The target was a RelE/ParE family toxin from a type II toxin-antitoxin system of Myxococcota. Its site lay mainly on helices, where hydrophobic side chains sat among charged ones, with some strand and loop residues also taking part.

Target sequence: MKRTLRVLPDAEAELQSAAMWYEEKRRGLGIEFVAVVDRAFQSVLENPEACPVWRPDRPYRKRLLKRFPYVVFFSVDAATVEIVAVAHAKRRPGYWLDRRR

The starting design was an 86-residue minibinder: SRKELAELFLEAFNNFKTSRDAALILYENPDLLKEILKEIVKVLKARGKGEEIIDHTIAAVKRAVRVQAKMEEAREEKEEEKEENQ

The binder met the site chiefly through helix 4, with further contacts from helices 1 and 2 and the loop between them. All structures and binding effects were computed rather than measured, and could be mistaken.

The first variant combined S19V in helix 2 with I53K and R63I in helix 4. S19 had grazed target I31, and I53 had rested against target Q42 and E46. R63 had formed salt bridges with target E12 and D38 while lying against L15 and V34. The variant showed greatly reduced predicted binding, and the start remained the running best. No reliable binding arrangement emerged. Losing the salt bridges was a plausible cause, though the mutations were not tested separately.

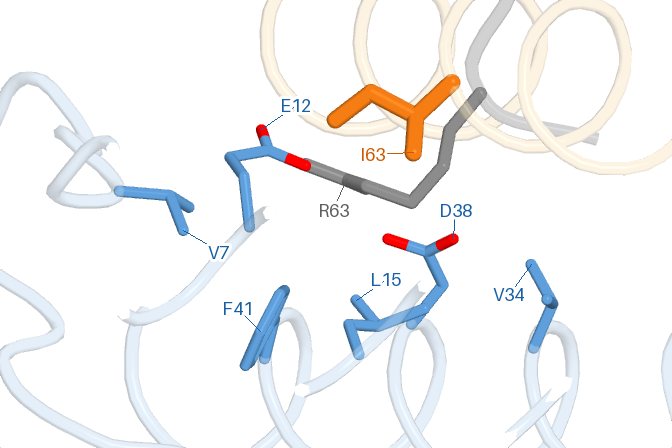
R63I overlaid on the earlier pose, with the old side chain gray, the new one orange, and target residues including E12, L15, V34 and D38 blue. Each close-up shows one of several predicted models, with close polar atoms joined by dashes; the text follows the consensus of the predictions, so the two can differ.

H56Y changed a helix 4 histidine that sat among target L5, D38, F41 and Q42 and hydrogen-bonded to the D38 backbone. When binding was modelled, the mutation hurt it badly and was dropped. The binder could not be placed with confidence, perhaps because the longer tyrosine could neither fit that space nor reproduce the hydrogen bond.

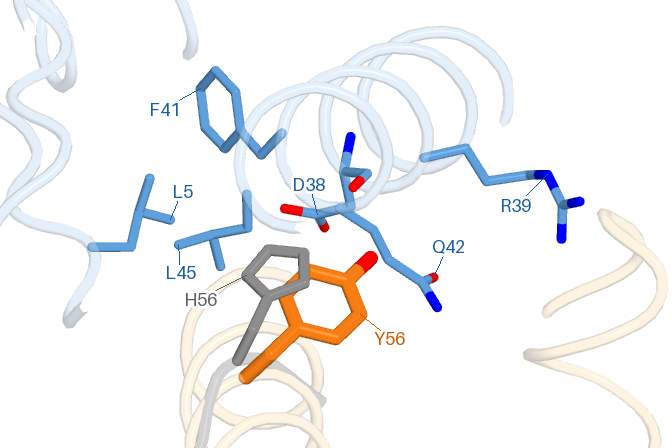
H56Y among target L5, D38, F41 and Q42.

N14E and K78N came next. N14 in helix 1 had brushed target R39, and K78 in helix 4 had formed a salt bridge with target E24. The short version: likely no change in binding, and neither was kept. E14 still only skimmed target R39, while N78 made no lasting contact, suggesting that the lost salt bridge contributed little.

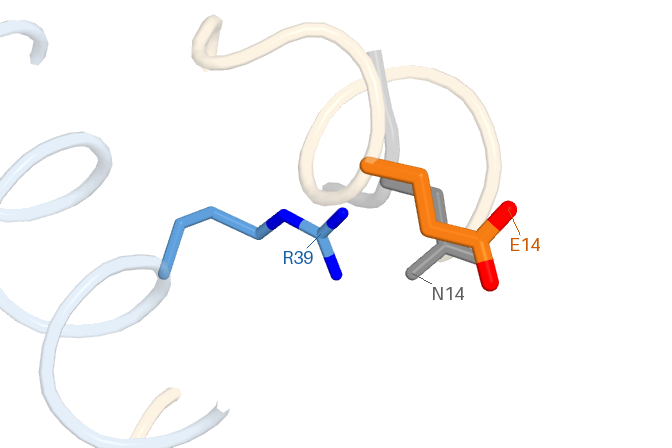
N14E beside target R39.

Q68R replaced a helix 4 glutamine that just reached target I31. The variant showed improved predicted binding and became the running best. R68 lay against target I31, as did binder R20, and binder D21 gained a salt bridge with target R27. Arginine's long aliphatic stem probably covered the hydrophobic isoleucine better than glutamine had.

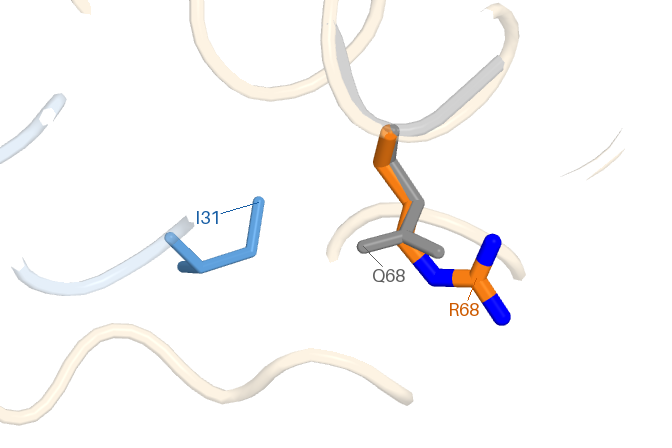
Q68R beside target I31.

A60G removed a helix 4 methyl group that rested on target D38. Binding was predicted to suffer severely, so alanine stayed. No dependable complex was found. Glycine may have both removed a close contact and loosened the helix.

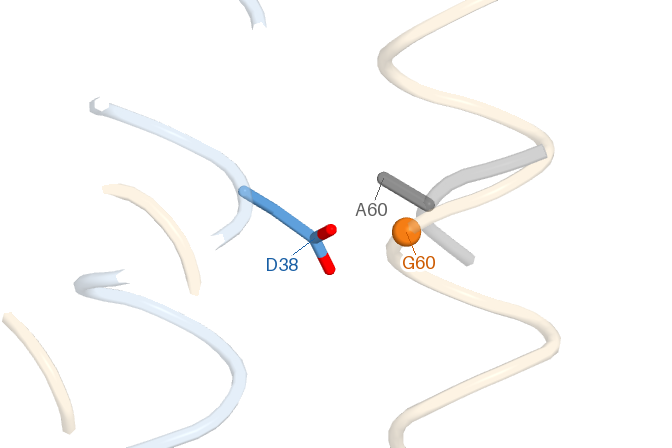
A60G beside target D38.

E51D, R63K and V67T all fell in helix 4. E51 had paired with target K2, R63 had bridged target E12 and D38, and V67 had touched target V34. In short, binding was likely far worse, and the set was discarded. The binder adopted a different pose in which none of the new residues held a contact. Although the charges were conserved, the shorter aspartate and lysine may have failed to reach their partners.

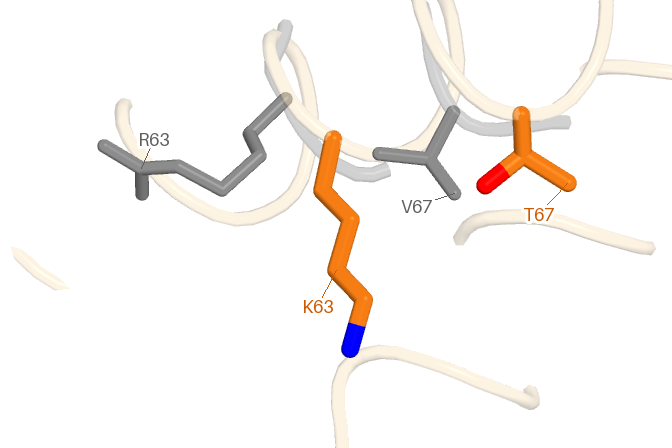
R63K and V67T, with the old binder overlaid on the new pose and no target residue close enough to draw.

M71H and K78Y altered the later turns of helix 4. M71 had nestled among target A19, M20, E23, G30 and I31, while K78 had paired with target E24. The variant showed sharply reduced computed binding and was set aside. It had no convincing placement, possibly because a rigid, polar histidine suited that largely hydrophobic patch poorly, though K78Y may have contributed.

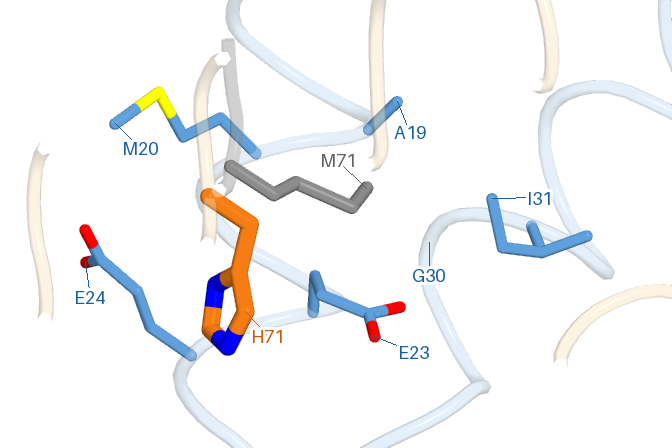
M71H among target A19, M20, E23, G30 and I31.

A64K lengthened a helix 4 residue that lightly touched target I31 and V34. In the prediction, it hurt binding greatly and was not kept. The binder's position became uncertain, plausibly because lysine forced a long, charged side chain against hydrophobic surface.

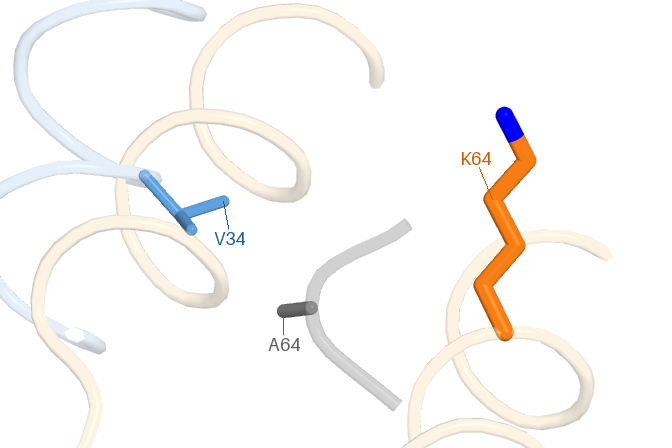
A64K overlaid on the earlier pose, near target V34.

N14Q was then paired with S19V. In the running best, N14 only brushed target R39, and S19 had no persistent contact. The short version: likely better binding, and both mutations joined Q68R. Q14 made a backbone hydrogen bond with target R39, and V19 settled against target I31 and A35. Binder R20 gained contact with target G28, giving up a salt bridge with target E23 but also its closeness to the positive charge of R27. Added hydrophobic burial, the hydrogen bond and eased repulsion could each have helped.

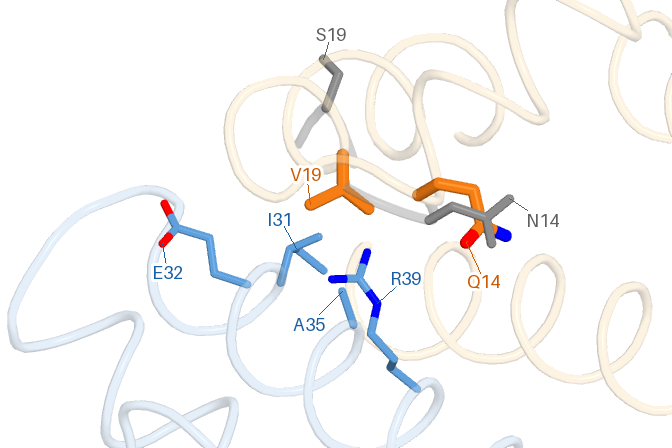
S19V and N14Q with target I31, E32, A35 and R39.

E52D and A74T followed in helix 4, where E52 lay against target K2 and L45 and A74 grazed target M20. The variant showed essentially unchanged predicted binding, so the running best stood. T74 met target M20 more fully, but D52 lost target L45, and binder E51 lost its salt bridge with target K2. The gain and losses may have cancelled.

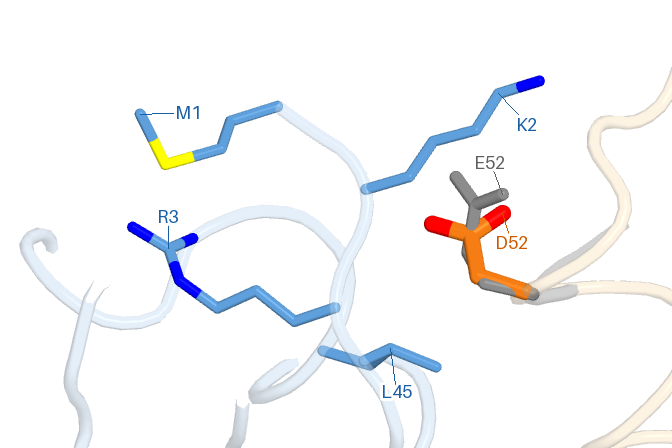
E52D with target M1, K2, R3 and L45.

F16L in the loop came with V67T and M71I in helix 4. F16 had covered target A35, V36 and R39, V67 had touched target V34, and M71 had occupied the patch around target M20 and I31. Together they helped modelled binding, giving a new running best. L16 contacted target V36, R39 and R67. T67 hydrogen-bonded to target Q16 while touching I31 and V34, and I71 retained target M20, E23 and I31. Binder R63 lost contact with target L15. Threonine, with both a hydroxyl and a methyl group, seemed suited to this border between polar and hydrophobic surface, but no single mutation could be credited.

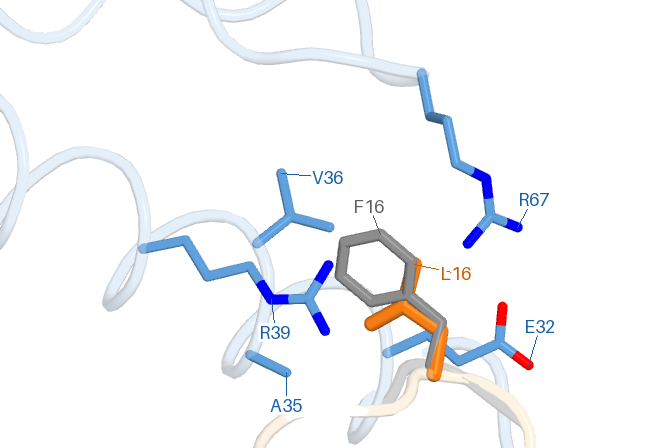
F16L with target A35, V36, R39 and R67.

I71R replaced the new isoleucine lying against target M20, E23 and I31. In brief, binding was likely much worse, and isoleucine stayed. The pose changed, leaving R71 without a stable contact. Despite the nearby target E23, this patch appeared to prefer a hydrophobic side chain to a charge.

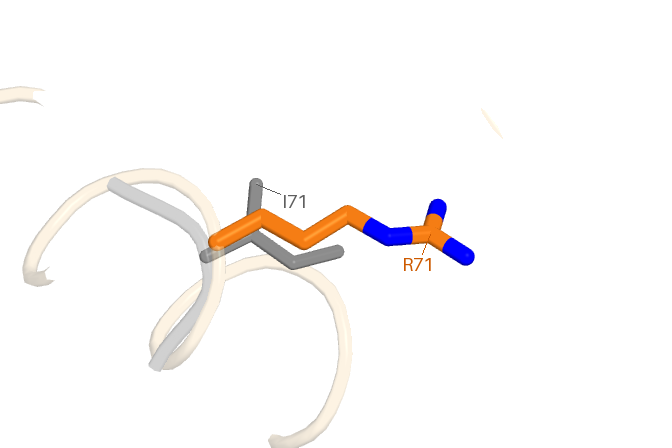
I71R, with the old binder overlaid on the new pose and no target residue within drawing range.

L16V, V19A and I71L changed residues that had touched, respectively, target V36, R39 and R67, target I31 and A35, and target M20, E23 and I31. The variant showed reduced predicted binding and was dropped. V16 reached only target E32, A19 merely skimmed the valine's former partners, and binder Q14 lost its hydrogen bond. L71 added target G30, and binder E72 gained a salt bridge with target R27. Shortening positions 16 and 19 probably outweighed those gains.

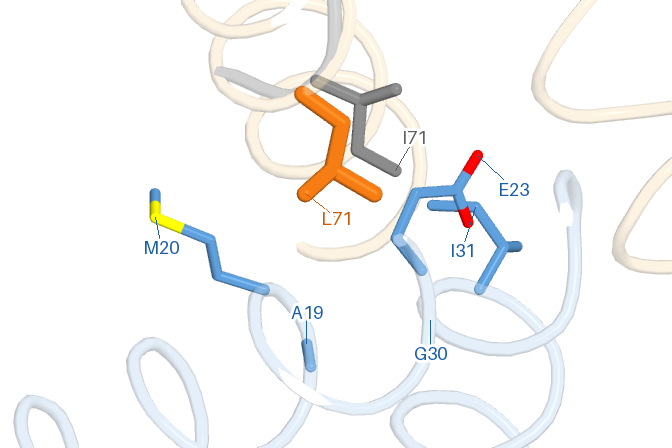
I71L among target A19, M20, E23, G30 and I31.

I53R, R63K and R68M were combined in helix 4. I53 had leaned on target E46, R63 had bridged target E12 and D38, and R68 had covered target I31. Binding was computed for the set, which hurt it severely, and none was retained. No trustworthy pose was available to explain this, although lysine may have been unable to span both acids as arginine's broad guanidinium group had.

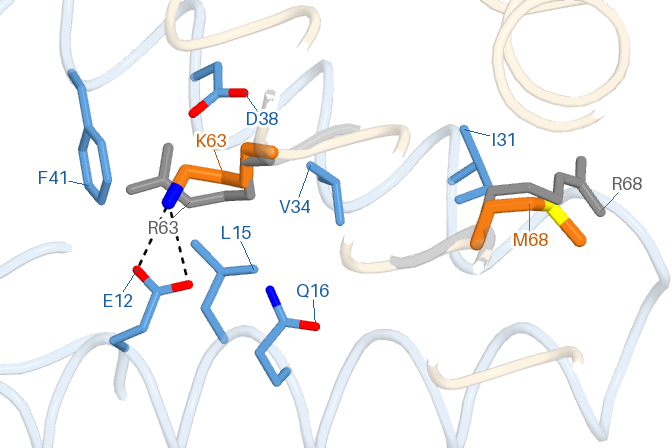
R63K and R68M with target residues including E12, I31, V34 and D38.

A64L came with T67G. A64 had grazed target I31 and V34, while T67 had touched both and hydrogen-bonded to target Q16. The short version: likely worse binding, leaving the running best in place. L64 reached target V34 and A35, but G67 lost the hydrogen bond and kept only faint contacts. Binder R63 shifted its packing from target D38 to L15 and F41. Glycine's lost contacts and flexibility, or crowding by leucine, could have been responsible.

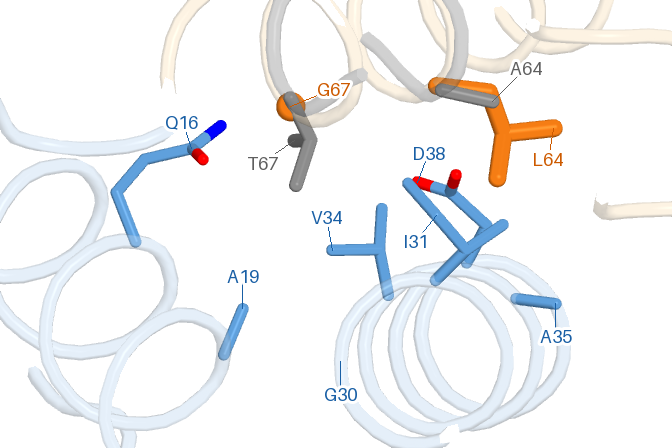
T67G and A64L with target residues including Q16, I31, V34 and A35.

Q14E, R63N and I71F changed the residues that engaged target R39, the target E12 and D38 pair, and the patch around target M20, respectively. The variant showed far weaker predicted binding and was rejected. The binder sat differently, with none of the new residues holding on to the target. Short, neutral asparagine could not replace the salt bridges, which was a likely factor, as was the bulk of phenylalanine.

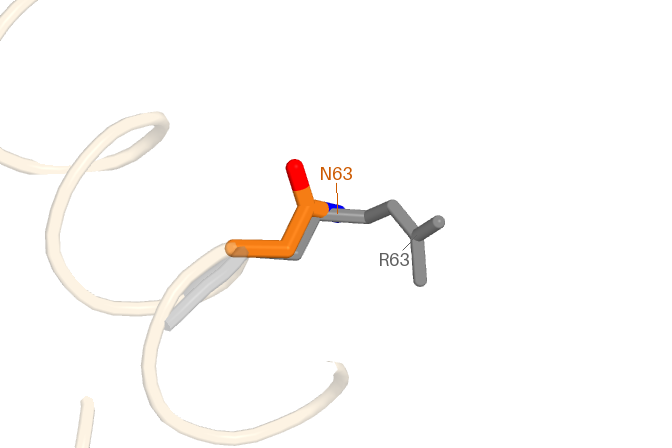
R63N, with the old binder overlaid on the new pose and no target residue near enough to show.

R75N removed a helix 4 positive charge that lay close to target R27. It neither helped nor hurt modelled binding appreciably and was not adopted. N75 had no consistent partner, and any repulsion it relieved was presumably weak.

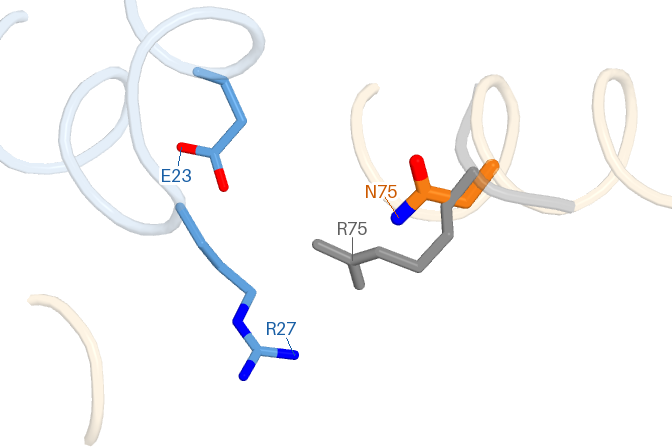
R75N near target E23 and R27.

L16W, R20Q and R63V spanned the loop, helix 2 and helix 4. L16 had contacted target V36, R39 and R67. R20 had paired with target E32, hydrogen-bonded to the R27 backbone and lain across G28 and I31, while R63 had bridged target E12 and D38. In short, binding was likely far worse, and the running best held. No credible complex formed, perhaps because salt bridges were removed from both helices while a bulky tryptophan entered the loop.

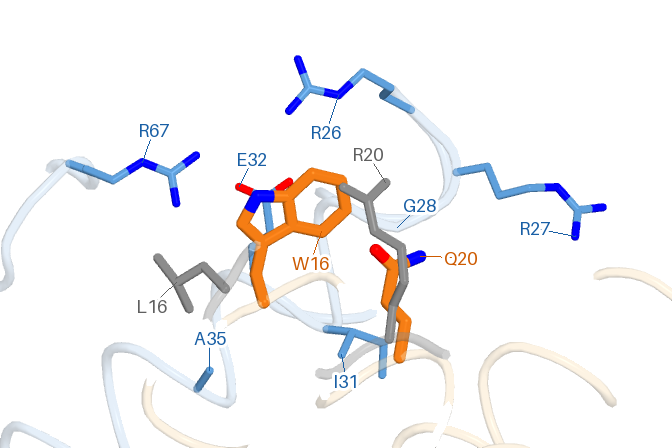
L16W and R20Q with target residues including R27, G28, I31, E32 and R67.

The best design overall carried N14Q, F16L, S19V, V67T, Q68R and M71I. It had a confidently modelled interface and was predicted to bind far better than the start.

Final sequence: SRKELAELFLEAFQNLKTVRDAALILYENPDLLKEILKEIVKVLKARGKGEEIIDHTIAAVKRAVRTRAKIEEAREEKEEEKEENQ

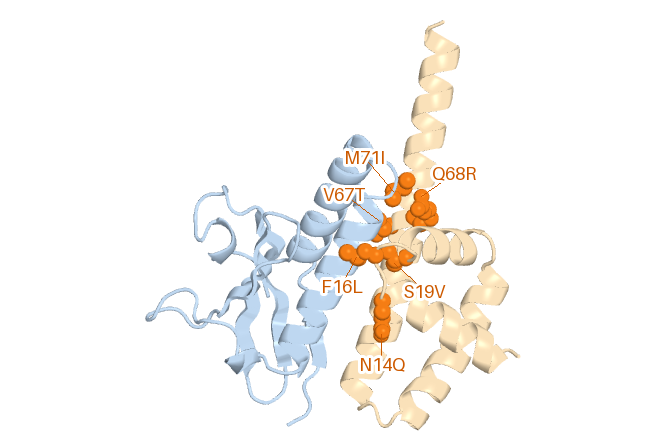
The final complex, with the target pale blue, the binder pale orange and side chains that differ from the start as orange spheres.

The predictions favored a helix 4 that fitted closely around target D38, with histidine at binder position 56, alanine at 60 and an arginine at 63 that also reached target E12. Every variant that replaced R63 fared far worse, although each carried other mutations too. The predictions also favored covering the hydrophobic surface around target I31. Arginine at binder position 68 helped on its own, whereas valine at 19, threonine at 67 and isoleucine at 71 were favored within combinations, as were glutamine at 14 and leucine at 16 near target R39. Binder R20 and R66 supplied salt bridges to target E32 and E12 whose separate value was not established, while positions 52, 74, 75 and 78 appeared more forgiving.

The clearest things to avoid in the binder were tyrosine at 56, glycine at 60, and long, positively charged side chains at 64 or 71. With less certainty, the predictions also argued against replacing R63 even with lysine, shrinking L16 and V19, or pairing leucine at 64 with glycine at 67.